# Side-chain replacements in an antibody Fv against a DUF3244 protein

The target is a DUF3244 domain-containing protein from Bacteroidaceae.

Target sequence (residues cited without a prefix): MRSPAKVPDVYLKDYLVTFDAFSSACTLELVDTETNETVYNQVIRAGGTSCLLPSTLKGRYLIRFVSESVAYWGYIDL

Starting Fv (heavy chain H: and light chain L:, each numbered sequentially): VH: EVQLVQSGAEVKKPGSSVKVSCKASGGFSRFDPLSWVRQAPGQGLEWMGGIAVIFNWTNYAQKFQGRVTITADESTSTAYMELSSLRSEDTAVYYCARPNYRYDDLSIWGQGTLVTVSS VL: NFMLTQPHSVSESPGKTVTISCTRSSGKLSFRSVYWYQQRPGSAPTTVIYRGYNRASGVPDRFSGSIDSSSNSASLTISGLKTEDEADYYCQSLYGLPGYWVFGGGTKLTVL

Every structure and every effect on binding described here comes from a computer model that predicts the complex and scores its interface, not from measurement.

## L:Y100->Q

Problem: What happens when glutamine replaces this tyrosine in CDR-L3?

Solution: The mutant ranks worse than the parent sequence, meaning the best design so far, and is set aside. L:Y100 hydrogen bonds to target S3 and rests against V7 and Y72. With glutamine, the model cannot place the binder reliably. An amide can still form hydrogen bonds, so the missing aromatic surface is the likelier cause.

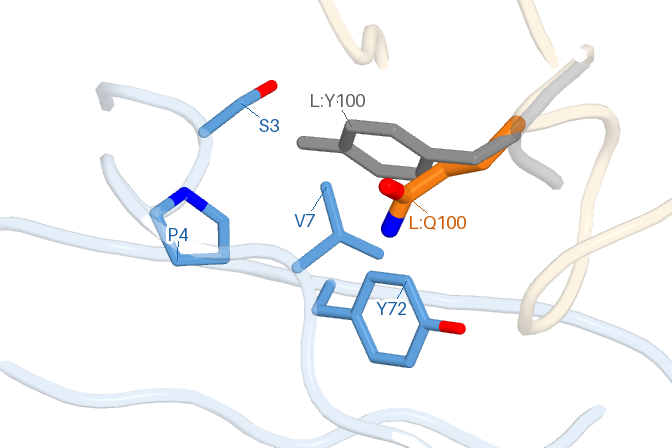
L:Y100->Q overlaid on the parent pose, with the old side chain gray, the new one orange and target S3, P4, V7 and Y72 blue. Only one of the repeated predictions is pictured each time, with dashes for its possible hydrogen bonds; the description keeps to bonds found in a majority of the models.

## H:W57->V

Problem: How does the design fare with valine in place of this CDR-H2 tryptophan?

Solution: It is predicted to bind worse, so tryptophan stays. H:W57 covers target V31, L62, R64 and W73, all in strands, and its backbone hydrogen bonds to W73. The mutant yields no trustworthy arrangement of the complex. Valine is hydrophobic too, but probably too small to span this patch.

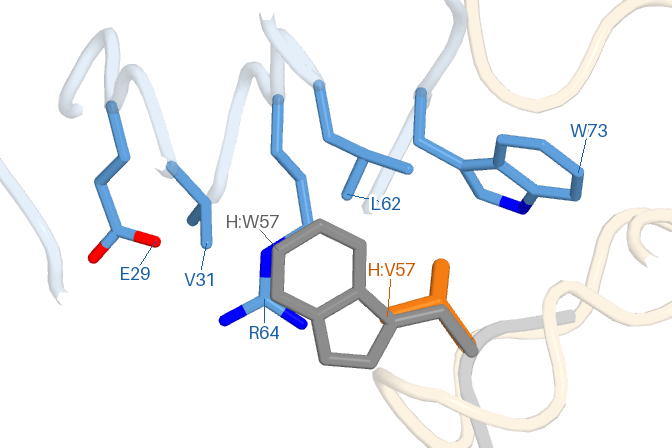
H:W57->V overlaid on the parent pose, with target E29, V31, L62, R64 and W73.

## H:I51->F

Problem: What follows from exchanging this CDR-H2 isoleucine for phenylalanine?

Solution: By the score, the mutant is inferior to the parent sequence. H:I51 only grazes target W73, yet the binder's placement becomes uncertain without it. Direct contacts do not explain this; the isoleucine may help support the shape of the loop.

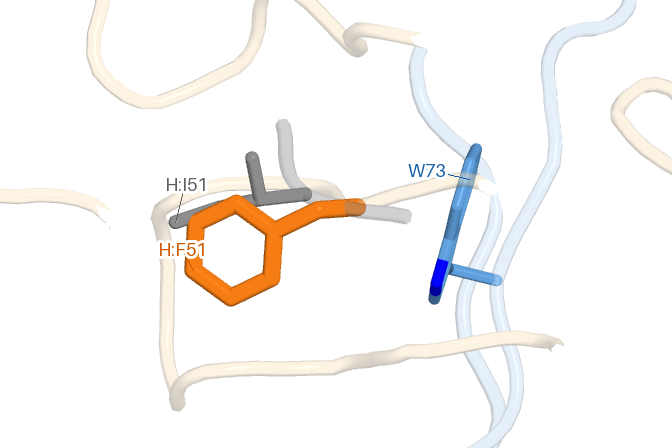
H:I51->F beside target W73.

## H:N59->F

Problem: How does phenylalanine compare with asparagine at this CDR-H2 position?

Solution: It ranks worse, and the parent sequence stands. H:N59 lies against target W73 and hydrogen bonds to both its backbone and its side chain. A phenyl ring cannot supply those bonds, which may be why the model finds no dependable way to seat the mutant.

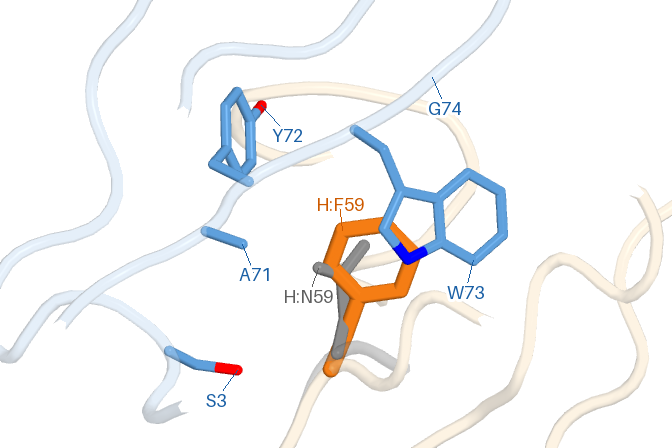
H:N59->F overlaid on the parent pose, with target S3, A71, Y72, W73 and G74.

## H:F31->D

Problem: What is the effect of trading this CDR-H1 phenylalanine for aspartate?

Solution: The mutant is predicted to bind better and becomes the parent sequence. H:F31 leans on target T33 and Y75. H:D31 instead hydrogen bonds to T33, sits against R60 and bonds to R60 through its backbone, while neighbouring H:D32 gains a salt bridge with that arginine. A small polar residue appears to suit a site lined by a hydroxyl and a positive charge.

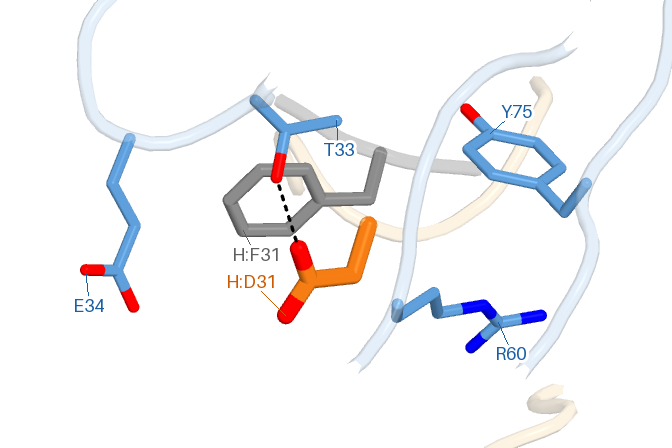
H:F31->D among target T33, E34, R60 and Y75.

## H:D31->Y

Problem: What if the same CDR-H1 position now takes tyrosine?

Solution: Tyrosine is inferior by the score, so aspartate is kept. H:Y31 still touches target R60 but lacks aspartate's hydrogen bonds to T33 and R60. Elsewhere, H:Y101 gains a backbone hydrogen bond to R60, while those from H:T58 to W73 and L:Y95 to Y72 disappear. A hydroxyl at the tip of a bulky ring seems a poor substitute for a short polar side chain.

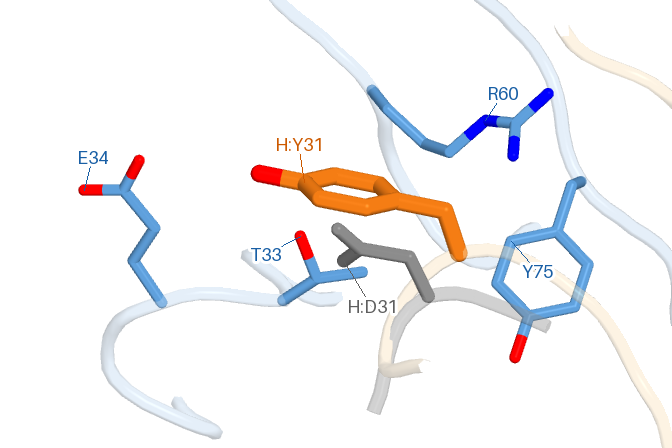
H:D31->Y with target T33, E34, R60 and Y75.

## H:P33->L

Problem: How does the design respond when this CDR-H1 proline becomes leucine?

Solution: It ranks far worse, and proline remains. H:P33 nestles against the rings of target W73 and Y75, whereas the leucine mutant has no reliably predicted position on the target. Proline fits well against aromatic faces and restricts the backbone, and a longer, flexible side chain may forfeit both advantages.

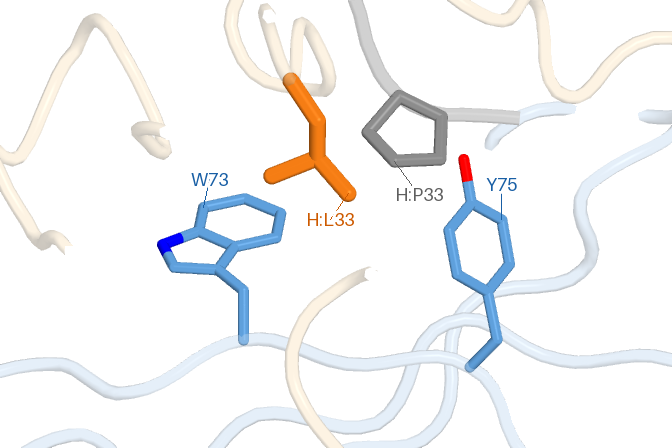
H:P33->L next to target W73 and Y75.

## H:D32->V

Problem: What comes of putting valine in place of this CDR-H1 aspartate?

Solution: The mutant is far superior by the score and takes over as the parent sequence. H:D32 forms a salt bridge with target R60, whereas H:V32 merely brushes Y75. H:R30 gains contact with T33, and L:Y95 loses its backbone hydrogen bond to Y72.

These contacts do not account for so large a gain. Valine may favor a useful loop shape, or relieve repulsion between adjacent aspartates. Either way, a modelled salt bridge does not prove that a residue is the best choice for its position.

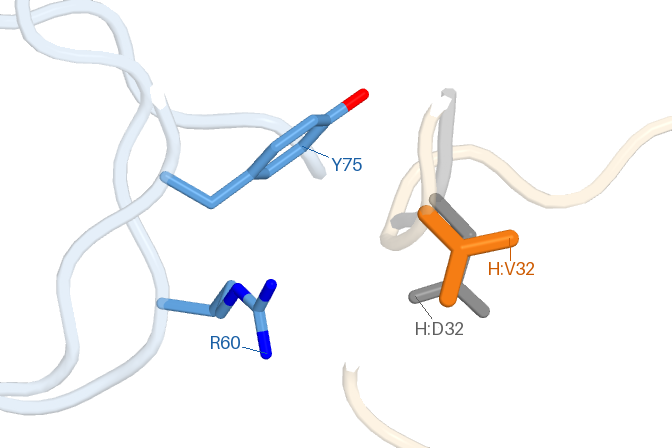
H:D32->V near target R60 and Y75.

## H:D31->F

Problem: With H:V32 in place, what does a return to phenylalanine at H:31 do?

Solution: This mutant is predicted to bind far worse and is dropped. H:D31 hydrogen bonds to target T33 and, through its backbone, to R60, although it lies near the like charge of E34. Phenylalanine only rests on T33, and H:R30 loses its own contact there. Aspartate leads with either neighbour at H:32, suggesting that its bonds outweigh any repulsion from E34.

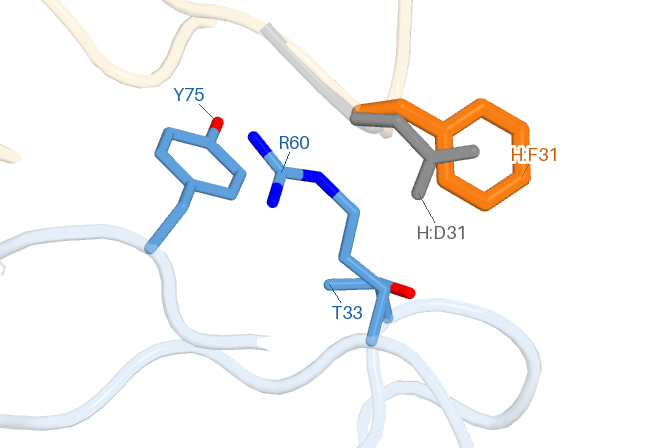
H:D31->F with target T33, R60 and Y75.

## L:P98->G

Problem: How does glycine perform in place of this CDR-L3 proline?

Solution: It ranks far worse than the parent sequence. L:P98 lies against target Y75, while glycine makes no consistent contact. Other interactions appear: backbone hydrogen bonds from H:W57 to W73 and from L:L97 to Y75, and contact between H:Y101 and R60. They apparently cannot make up for losing proline's fit against the ring and its restraint on the loop.

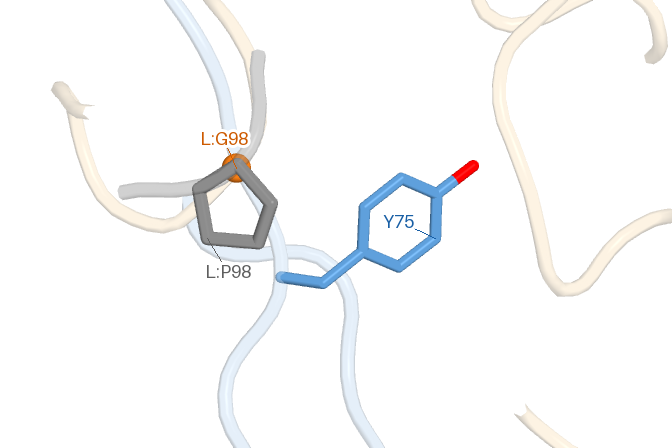
L:P98->G beside target Y75.

## H:I51->P

Problem: What happens when proline takes the place of this CDR-H2 isoleucine?

Solution: The result is far inferior by the score, and isoleucine is retained. H:I51 has only marginal contact with target W73, but with proline the modelled complex is unreliable. Since phenylalanine also loses here, the position plausibly has a structural role that neither a bulky ring nor a constrained backbone can fill.

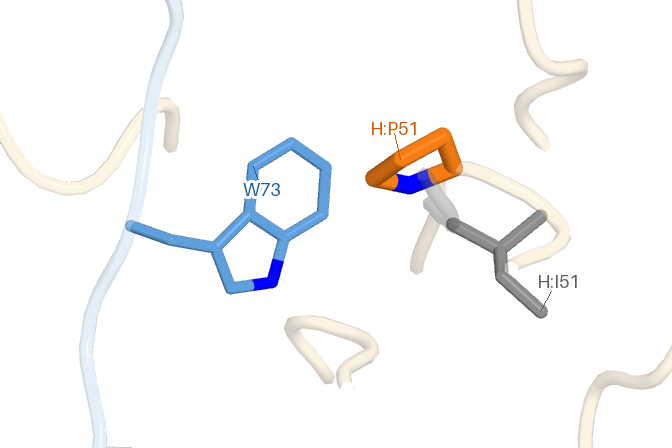
H:I51->P overlaid on the parent pose, with target W73.

## H:N59->I

Problem: Where does the design rank with isoleucine for this CDR-H2 asparagine?

Solution: It ranks far worse, leaving the parent sequence unchanged. Isoleucine is close to asparagine in size but cannot reproduce its hydrogen bonds to target W73, and no convincing binding geometry emerges. Together with the phenylalanine mutant, this points to a need for the polar amide.

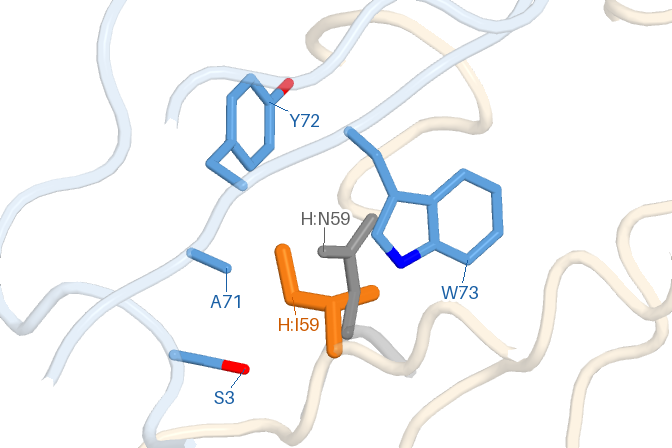
H:N59->I overlaid on the parent pose, with target S3, A71, Y72 and W73.

## H:G50->F

Problem: What does phenylalanine do in place of the glycine at the start of CDR-H2?

Solution: Predicted binding is far worse, so glycine stays. H:G50 makes only glancing contact with target W73, and the model cannot settle on a placement for the mutant. There may be no room for a ring here, as H:P33, H:W57 and H:N59 already gather around W73.

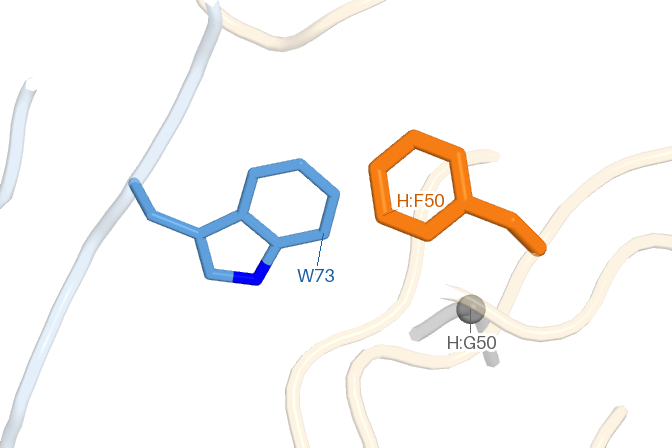
H:G50->F next to target W73.

## L:Y95->E

Problem: How does exchanging this CDR-L3 tyrosine for glutamate affect the design?

Solution: The mutant ranks far worse and is not kept. L:Y95 lies along target V7 and D9, but glutamate finds no lasting contact. H:Q65 also loses its hold on R2 and S3, and L:N1 its hydrogen bond to the A5 backbone. A negative charge near D9 may repel the target's N-terminal segment, loosening contacts along its length.

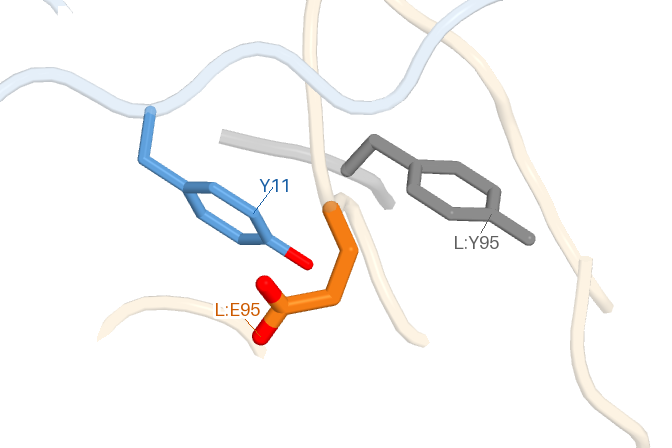
L:Y95->E with the parent binder overlaid on the new pose, and target Y11.

## L:Y95->P

Problem: What if the same CDR-L3 tyrosine becomes proline?

Solution: This mutant is predicted to bind better and is carried forward as the parent sequence. L:P95 keeps the contacts with target V7 and D9 and adds a hydrogen bond between its own backbone and that of V10. Unlike glutamate, proline offers an uncharged surface, and its rigidity may hold the backbone in position for the new bond.

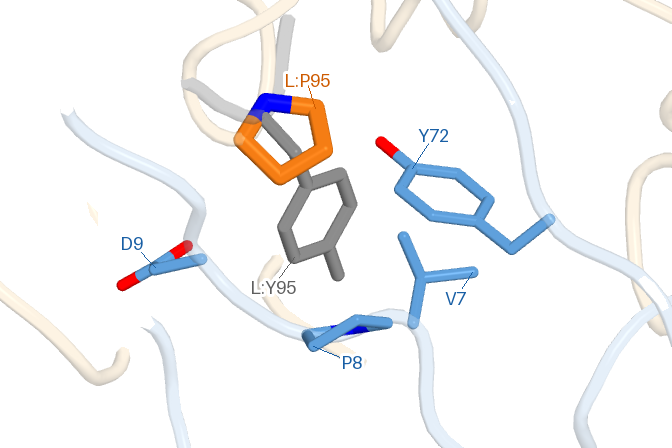
L:Y95->P among target V7, P8, D9 and Y72.

## H:W57->L

Problem: How does leucine compare with tryptophan at this CDR-H2 position?

Solution: By the score it is far inferior, and tryptophan remains. Leucine still reaches target L62 and W73, but no longer V31 or R64. H:F55 picks up contact with T33, while H:A52 loses L62. As with valine, hydrophobic character alone seems insufficient without the breadth of the indole ring.

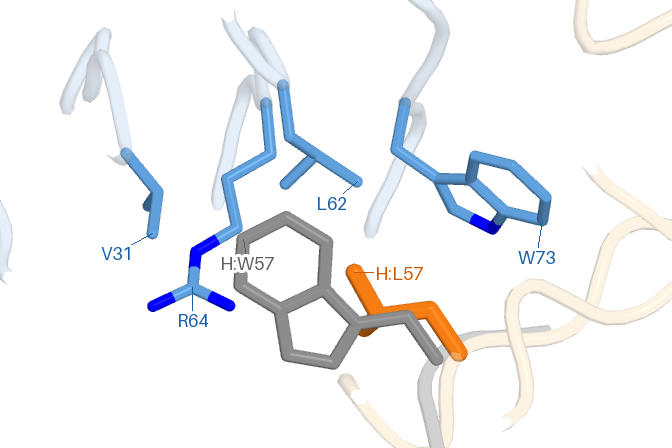
H:W57->L with target V31, L62, R64 and W73.

## L:G99->L

Problem: What is the result of replacing this CDR-L3 glycine with leucine?

Solution: The mutant ranks worse, so the parent sequence holds. L:G99 scarcely meets target W73 and G74, whereas leucine presses against V10, Y72, W73 and G74. Nearby L:L97 gains contact with I76 and a backbone hydrogen bond with V10, but leaves I63 and G74. H:Q62 gains A5, and H:A52 loses L62. The added bulk may displace a better fit, so extra contact at one residue need not help the whole interface.

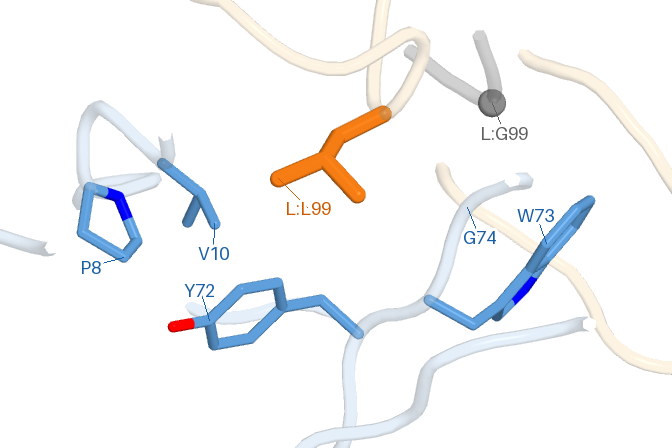
L:G99->L among target P8, V10, Y72, W73 and G74.

## H:D31->L

Problem: How does the design fare with leucine for this CDR-H1 aspartate?

Solution: It is predicted to bind far worse, and aspartate is kept. The hydrogen bonds to target T33 and R60 vanish, leucine makes no stable contact, and the binder shifts on the target. H:R30 loses its backbone hydrogen bond to Y75, H:A52 its contact with L62, and L:L97 its contact with I63. Like phenylalanine and tyrosine, leucine probably lacks the short polar reach that anchors this loop.

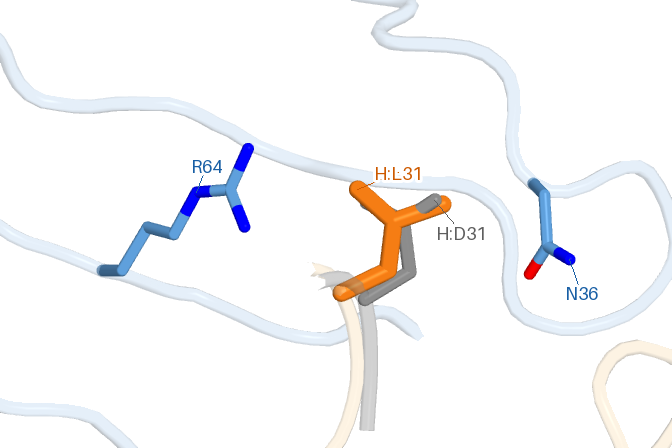
H:D31->L with the parent binder overlaid on the new pose, and target N36 and R64.

## The design with H:F31->D, H:D32->V and L:Y95->P

The best design overall carries these three replacements. It ranks far better than the starting Fv, and its interface is predicted with confidence.

Final sequence: VH: EVQLVQSGAEVKKPGSSVKVSCKASGGFSRDVPLSWVRQAPGQGLEWMGGIAVIFNWTNYAQKFQGRVTITADESTSTAYMELSSLRSEDTAVYYCARPNYRYDDLSIWGQGTLVTVSS VL: NFMLTQPHSVSESPGKTVTISCTRSSGKLSFRSVYWYQQRPGSAPTTVIYRGYNRASGVPDRFSGSIDSSSNSASLTISGLKTEDEADYYCQSLPGLPGYWVFGGGTKLTVL

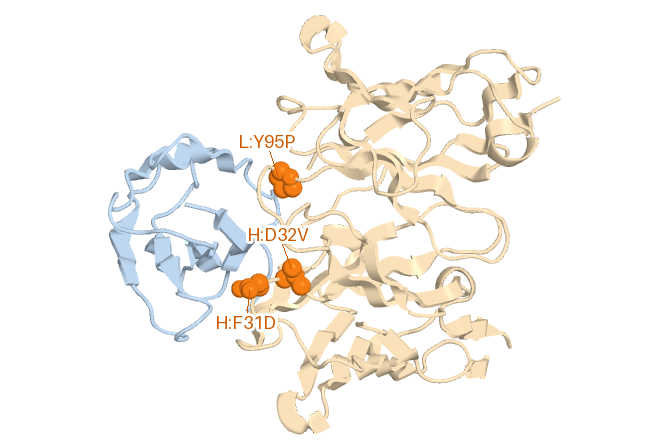
The whole final complex, with the target pale blue, the binder pale orange and the side chains that differ from the start as orange spheres.

## What this target wants from a binder

The predictions favor a binder that closely surrounds target W73 and Y75. That means a broad aromatic side chain at H:57, where tryptophan also reaches V31, L62 and R64, and a hydrogen-bonding asparagine at H:59. Prolines at H:33 and L:98 supply compact, rigid surfaces against the target's rings. H:G50 and H:I51 are preferred despite little direct contact, perhaps because they leave room and support the loop.

Near target T33 and R60, the predictions favor a short polar aspartate at H:31, followed by valine rather than a second aspartate at H:32. Along the target's N-terminal segment, they favor proline at L:95 and tyrosine at L:100, with glycine at L:99, which appears to let L:L97 reach I63.

The choices to avoid, by these predictions, are smaller aliphatic residues at H:57, hydrophobic or aromatic residues at H:31 and H:59, added bulk at H:50 and L:99, and a negative charge at L:95. Giving up the proline at H:33 or L:98 also carries a large predicted cost.